A tryptophan sits in a loop near the start of the target, a DUF6650 family protein from Pseudomonadota, offering a broad aromatic face to a binder. The rest of the site comes from the far end of the chain, where helices and loops mix greasy side chains with acidic ones. Every structure here was computed, and each verdict reflects a predicted interface score, with no affinity measured.

Target: PIFGIQWNAPIIETDEAKKIVIFLEDKRVLFNPVDMEGASHCTSSVINIRSELTKVLQGLPSDSHLAKQLRKMRKACQEFCDSVGSPHFIQLDHPVQISILERALFKLRQKCGNSLAEIAVTYGLDVDDGLASIIPFNNPSNI

Starting design: SIKLEKVYIKKVGKYELVATITEEDGKYTATFIITDADGNEVFFREYPNLLKTKAEIMASAAMEVTKKWVRAQ

A model of the two together, with the target as the first chain:
């Protein structure tokens, strides 16, 4: 056996993966700095991402490698909204809100970046420079 | 002419994972190959026309993602 199922992605999933990567490239919440008005705008953007992921998932086989990665991203979106979209969050002092928002964005971007790396490698897709910044980097050692 | 910038080599089980970064005219290409114990190429990815930093990112991603796949066999 030269290839497992993960190495031979079906053509239709490649097209869907390309579409979702292009969609994500337009979502600045994933890679741009947060400003002072950021929590509400970020939450609206993350809800938009979660909705698109749900829509795409409806068209994929349940055991698809792409579906697995999209579910991980959707869960990360849900966790973000739980952190910064709660009534408790609104009651916090503004500096605490900023700190929580920054941490929630870091976690969102890290988890989405992990899934994005899987998708880009599995389906052989390039990612634009902005979004590529959330793909994890570990300096690979030789020898 | 094409200039070899970096080569990353890792052996994982019976497979050899090689990521290569080359440069031509200020643009970088990340190339990734997995070979099996018999020397057969079993996986290939190429990301051309990149900035240097993105070539490093794509090479790292290919190495880490496929290392997980090989270990899961």
């Amino acid at each position: 056996p030269i290839f497992g199922i993960q190495w031979n992605a079906p053509i239709i999933e490649t097209d869907e993966a390309k579409k979702i990567v292009i969609f994500l490239e337009d979502k600045r919440v994933l890679f741009n700095p947060v400003d002072m008005e950021g929590a509400s705008h970020c939450t609206s953007s993350v809800i938009n991402i979660r909705s698109e992921l749900t829509k795409v998932l409806q068209g994929l086989p349940s055991d698809s490698h792409l579906a697995k990665q999209l579910r991980k991203m959707r869960k990360a979106c849900q966790e973000f909204c739980d952190s910064v979209g709660s009534p408790h969050f609104i009651q916090l002092d503004h500096p605490v809100q900023i700190s929580i928002l920054e941490r929630a964005l870091f976690k969102l971007r890290q988890k989405c970046g992990n899934s994005l790396a899987e998708i880009a490698v599995t389906y052989g897709l390039d990612v634009d420079d902005g979004l590529a910044s959330i793909i994890p980097f570990n300096n690979p050692s030789n020898i | 002419s094409i200039k070899l910038e970096k080569v990353y080599i890792k052996k994982v089980g019976k497979y050899e994972l090689v990521a290569t970064i080359t440069e031509e005219d200020g643009k970088y290409t990340a190339t990734f190959i997995i070979t099996d114990a018999d020397g057969n190429e079993v996986f290939f990815r190429e990301y051309p026309n990149l900035l240097k930093t993105k070539a490093e990112i794509m090479a790292s991603a290919a190495m880490e993602v496929t290392k997980k796949w090989v270990r899961a066999q």

The 73-residue minibinder met the target mainly through its fourth strand and its helix. On the strand, F43 lay against the target's F3, W7 and V121. On the helix, K54 formed salt bridges with the target's D126 and D129. Every mutation below is in the binder.

The first mutant combined I9T, R45K, K54G and V65Y, and was far inferior to the start by the score. No reliable pose emerged. Glycine cannot make the salt bridges of K54, and tyrosine may have been too large for the spot V65 filled against the target's A117, E118 and V121, but the mutations cannot be judged separately.

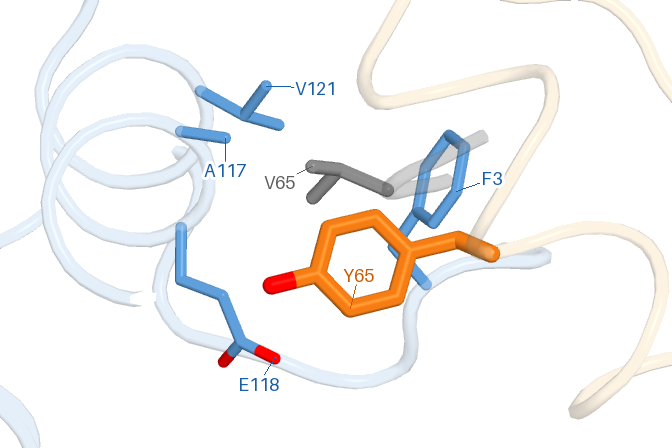
V65Y near the target's A117, E118 and V121, with the old side chain in gray, the new one in orange and target residues in blue. The close-ups each come from a single predicted structure, whose polar contacts are dashed; the text counts only contacts that most of the models share.

With F43I, L50K, E56L and W69L, computed binding went down. Isoleucine at 43 kept the target's F3 and W7 but no longer reached V121. Leucine at 69 moved toward the target's I2 and F3, leaving W7, V121 and T122, and the binder's R45 lost its backbone hydrogen bonds. The smaller side chains probably covered this hydrophobic patch less well.

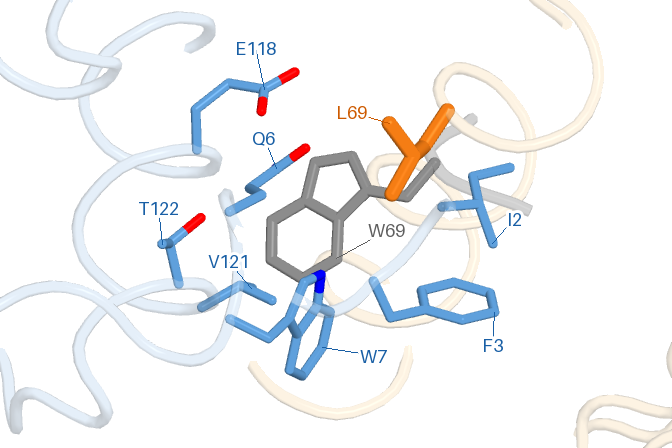
W69L with the target's I2, F3, Q6, W7, V121 and T122.

The pair Y15F and Y47L was predicted to weaken binding. F15 picked up the target's F3. On the fourth strand, L47 touched the target's G124 and L125 but had no way to replace the tyrosine's hydrogen bond to the backbone of A120. The salt bridge from the binder's K68 to the target's E118 also disappeared, so lost polar contacts may have outweighed the new packing.

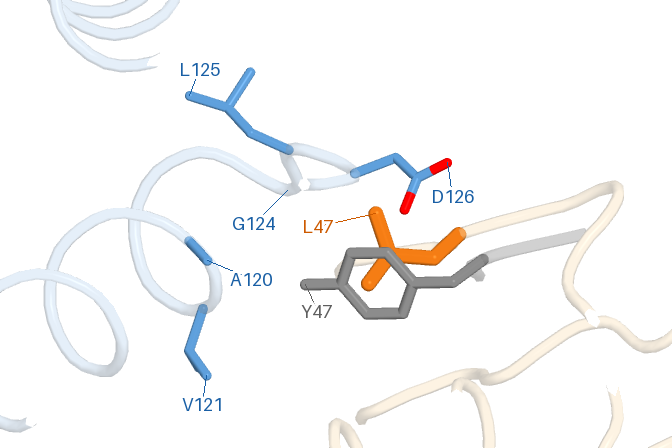
Y47L beside the target's A120, G124 and L125.

Y47L returned alongside K54P, E56M and I57T, a set predicted to be severely damaging. The model could not place this binder with confidence. Proline removes the charge at 54 and can strain a helix, while threonine offers less hydrophobic surface than the isoleucine that had rested on the target's I135.

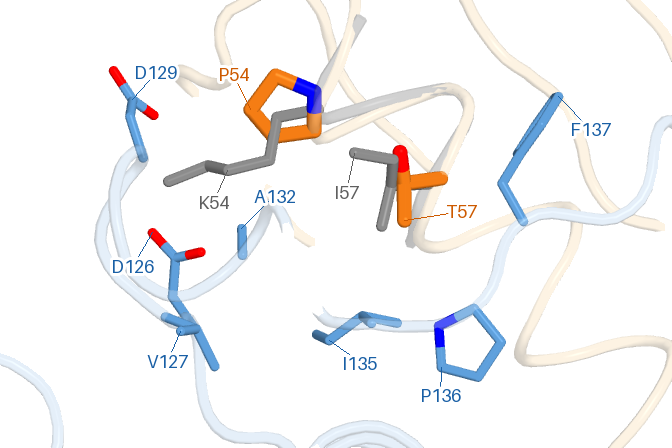
K54P and I57T laid onto the earlier pose, near the target's D126, D129 and I135.

Next came V7S, V42L, I57M and E64H, and computed binding fell sharply, again without a dependable pose. The binder's V42 had touched the target's I2 and F3, and its I57 had touched I135. Both replacements stayed hydrophobic, and the old contacts do not explain so large a drop.

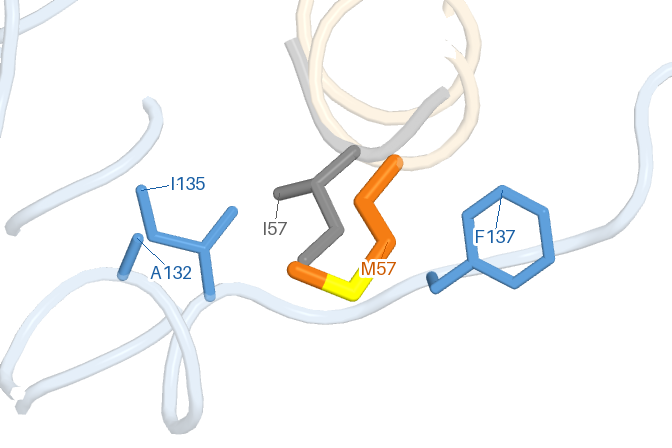
I57M laid onto the earlier pose, near the target's A132, I135 and F137.

A mutant carrying F43Y and K54N scored far below the start. Its placement was uncertain, but the chemistry suggests possible costs. Tyrosine brings a hydroxyl into a greasy patch, and asparagine is too short and too neutral to stand in for a lysine between the target's D126 and D129.

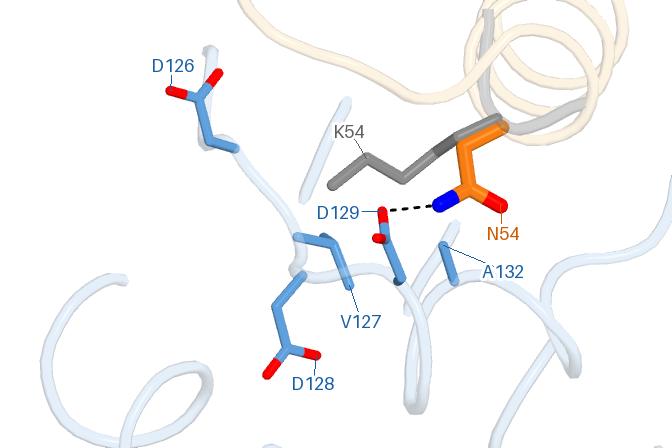
K54N with the target's D126, V127 and D129.

F43K with V70A was predicted to weaken binding greatly. The lysine still lay on the target's W7 but gave up F3 and V121, and alanine at 70 lost the valine's faint touch on W7. A flexible, charged chain is probably a poor substitute for a phenyl ring among these hydrophobic residues.

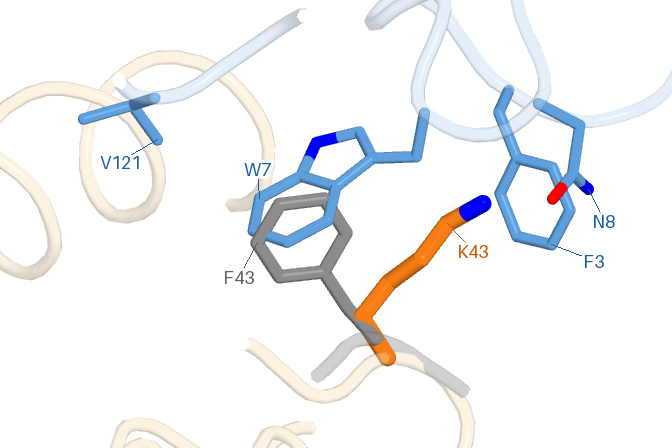
F43K with the target's F3, W7 and V121.

Two small helix mutations, S60A and A62G, sent computed binding steeply down. Serine had rested on the target's F137 and hydrogen-bonded to the backbone of N138. Alanine kept neither contact, and the binder shifted on the target. The missing hydroxyl may have mattered, as may glycine's tendency to loosen a helix.

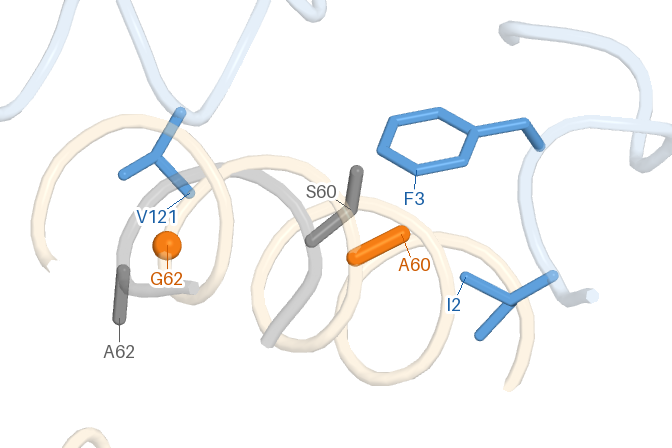
S60A and A62G, with the old binder laid onto the new pose and the target's I2, F3 and V121 drawn.

The combination of Y15W, R45M, A62P and K68V was far inferior by the score and gave no trustworthy pose. Methionine cannot reproduce the arginine's hydrogen bonds to the target's V121 and T122, and valine cannot pair with its E118. Proline in the middle of the binder's helix could also have been disruptive enough by itself.

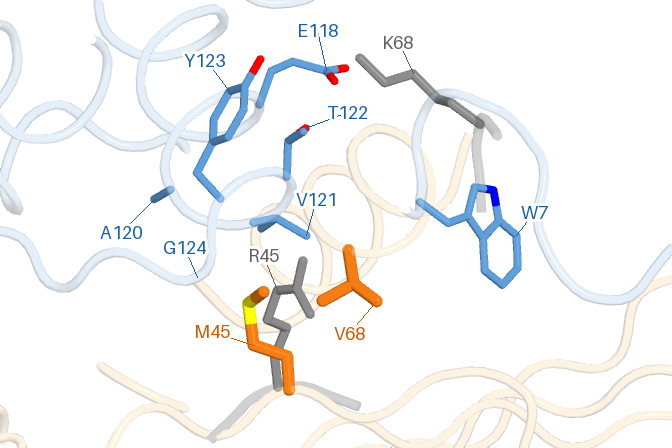
R45M and K68V laid onto the earlier pose, near the target's E118, V121 and T122.

Y47W together with E64Q was predicted to strengthen binding. Tryptophan traded the tyrosine's hydrogen bond to the target's A120 for one to the backbone of L125, and packed against V121. On the helix, E64 had only grazed the target's N138, whereas Q64 hydrogen-bonded to it and leaned on I143. Both residues offer a hydrogen-bond donor along with packing surface, and either could account for the gain. This became the best design so far, and both mutations were carried forward.

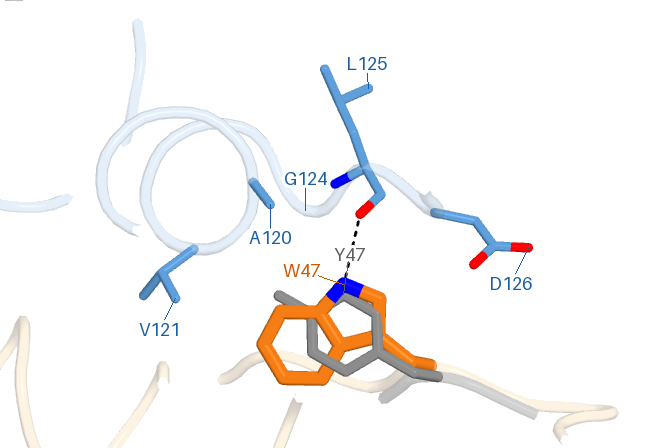
Y47W with the target's A120, V121 and L125.

Adding I34V, M58L, M63L and R71L raised computed binding again. On the helix, L63 kept the methionine's contact with the target's I143 and added P140, a nonpolar pair that plausibly suits leucine. V34 stayed on the target's W7, L58 remained marginal, and L71 made no lasting contact. The binder's K10 gained a hydrogen bond to the backbone of the target's P140, while its K67 lost one to I143. All four mutations were kept in the new best design so far, though none can be credited alone.

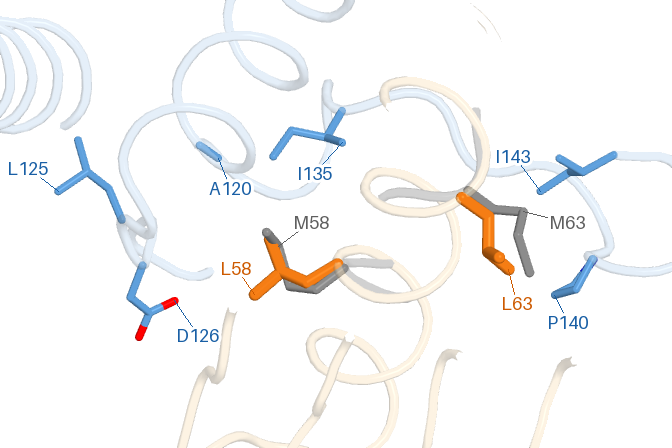
M63L and M58L with the target's A120, D126, P140 and I143.

V34L and V65I were predicted to be tolerated, with essentially no change. Leucine at 34 lost contact with the target's W7, while I65 sat on A117, E118 and V121 just as valine had. That spot apparently had room for an extra methyl group. Neither mutation was kept.

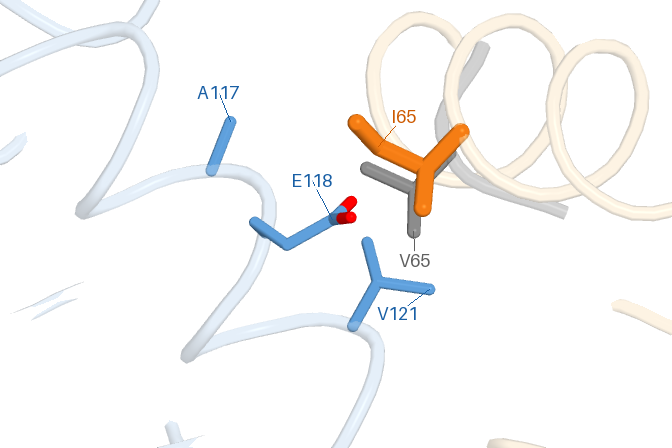
V65I against the target's A117, E118 and V121.

The set F43W, E56D, Q64F and Q73N was predicted to be highly damaging relative to the best design so far. Q64 had been hydrogen-bonding to the target's N138 and the backbone of P136, which phenylalanine cannot do, and the ring lay on A117 instead. W43 kept the target's W7 but lost V121. The binder's K10 and L63 also let go of the target's P140, suggesting that this end of the interface had loosened.

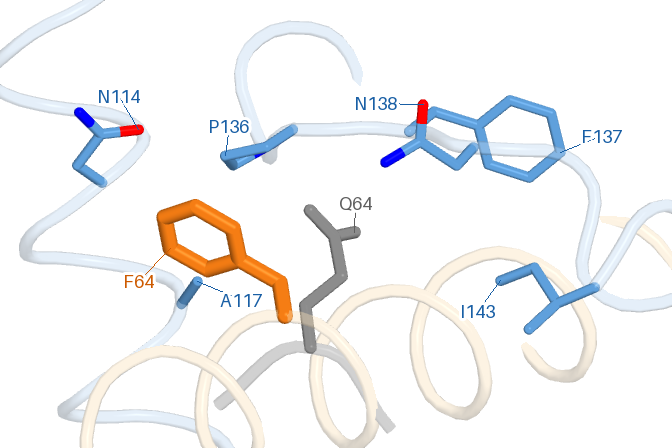
Q64F with the target's A117, P136, N138 and I143.

Computed binding also dropped a long way with Y15Q, E56K, L63A and K68P. Glutamine only brushed the target's W7, where the second strand's tyrosine had packed. Alanine at 63 lost the target's P140 and I143, and proline at 68 removed the salt bridge to E118 and may have bent the helix. The binder moved to a different pose.

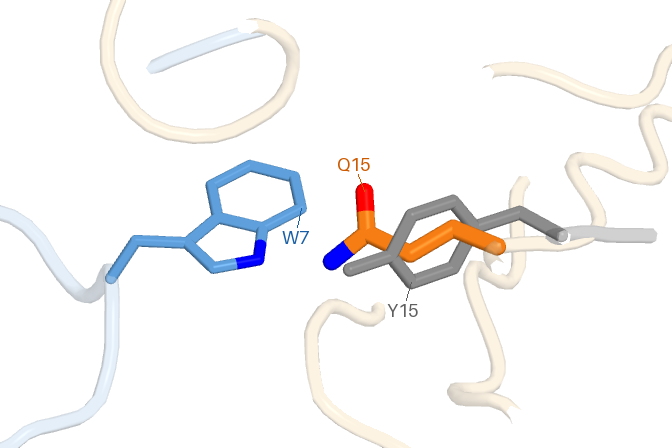
Y15Q beside the target's W7.

Y15F paired with R45L left the score about level with the best design so far. F15 went from the target's W7 to F3. L45 gave up the arginine's hydrogen bonds to the target's N8, V121 and T122 and packed on V121 instead, as did the binder's W69. Hydrophobic contact may have compensated, so those bonds appear dispensable in this setting. The pair was not carried forward.

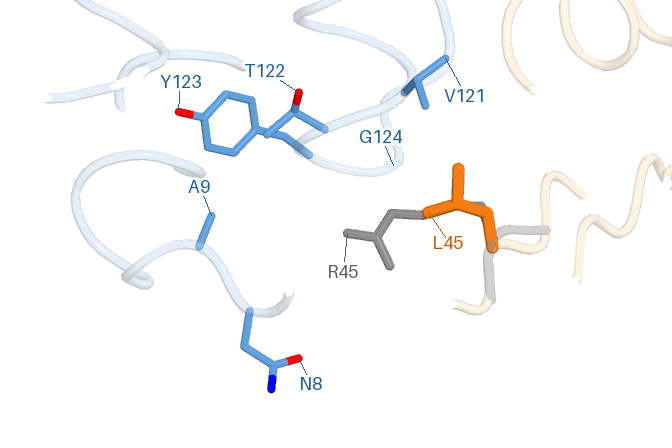
R45L with the target's N8, V121 and T122.

F43L and K54Y together proved far inferior by the score. Leucine held on to the target's W7 but not V121. Tyrosine packed on the target's D129, A132 and S133 and hydrogen-bonded to the backbone of D129, yet the salt bridges were gone. Extra packing seems a poor exchange for positive charge here, although the mutation at 43 may share the blame.

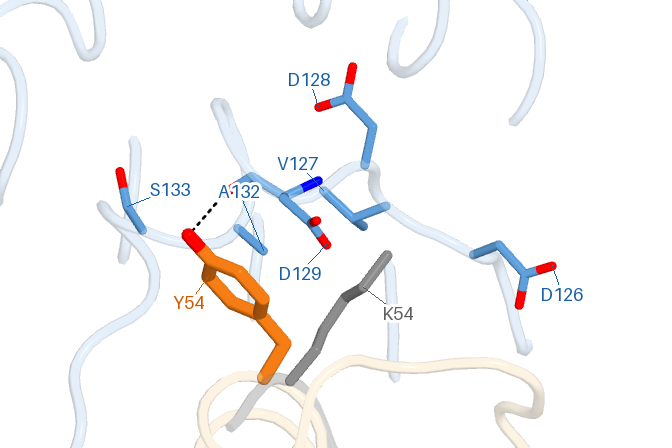
K54Y with the target's D126, D129, A132 and S133.

K54M, E56I, S60W and V70M were predicted to weaken binding drastically, and no convincing pose was found. Methionine has roughly the reach of lysine but no charge for the target's aspartates. Tryptophan at 60 put a large ring where a small serine had fitted against the target's F137 and N138.

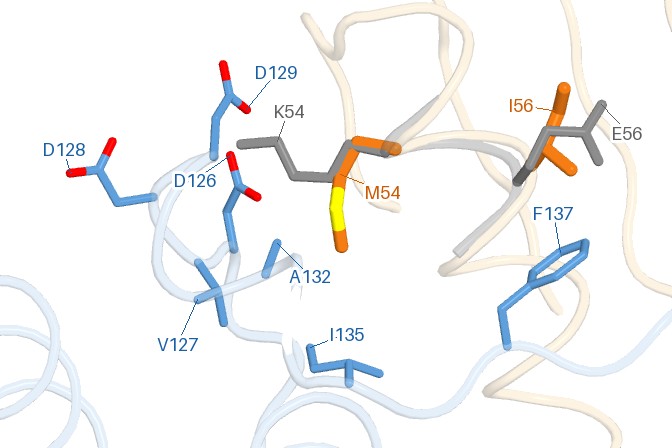
K54M and E56I laid onto the earlier pose, near the target's D126, D129 and F137.

The best design overall carried I34V, Y47W, M58L, M63L, E64Q and R71L. It was far superior to the start by the score, and its interface was predicted with confidence.

Final design: SIKLEKVYIKKVGKYELVATITEEDGKYTATFIVTDADGNEVFFREWPNLLKTKAEILASAALQVTKKWVLAQ

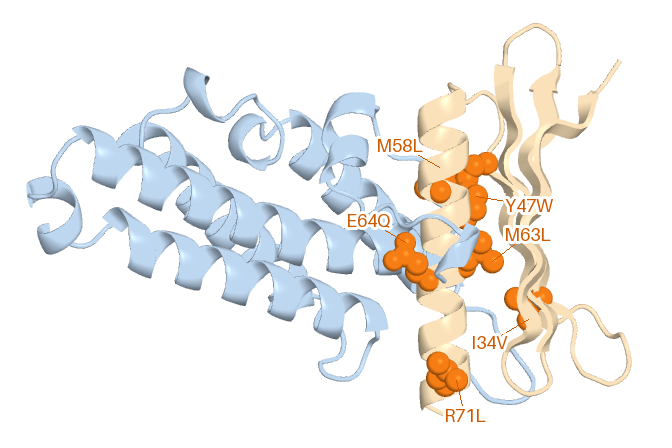
The final complex, with the target in pale blue, the binder in pale orange and side chains that differ from the start as orange spheres.

For this target, the predictions favor hydrophobic cover around W7 and V121, supplied by binder residues such as Y15, F43, V65 and W69. Phenylalanine looks best at 43, where every replacement with a usable pose lost the target's V121. They also favor positive charge opposite the target's acids, with K54 facing D126 and D129 and K68 facing E118. Every mutant that altered K54 scored far worse, though each carried other mutations too.

Along the target's loops, the predictions favor side chains that both pack and hydrogen-bond: tryptophan at 47 for the backbone of L125, serine at 60 for F137 and N138, and glutamine at 64 for P136 and N138. Leucine at 63 suits the target's P140 and I143. Binder positions 45 and 65 appear to allow some freedom, accepting leucine and isoleucine respectively. The models argue against neutralizing K54, replacing F43, stripping the hydrogen-bonding groups from 47, 60 or 64, and putting proline or glycine into the helix.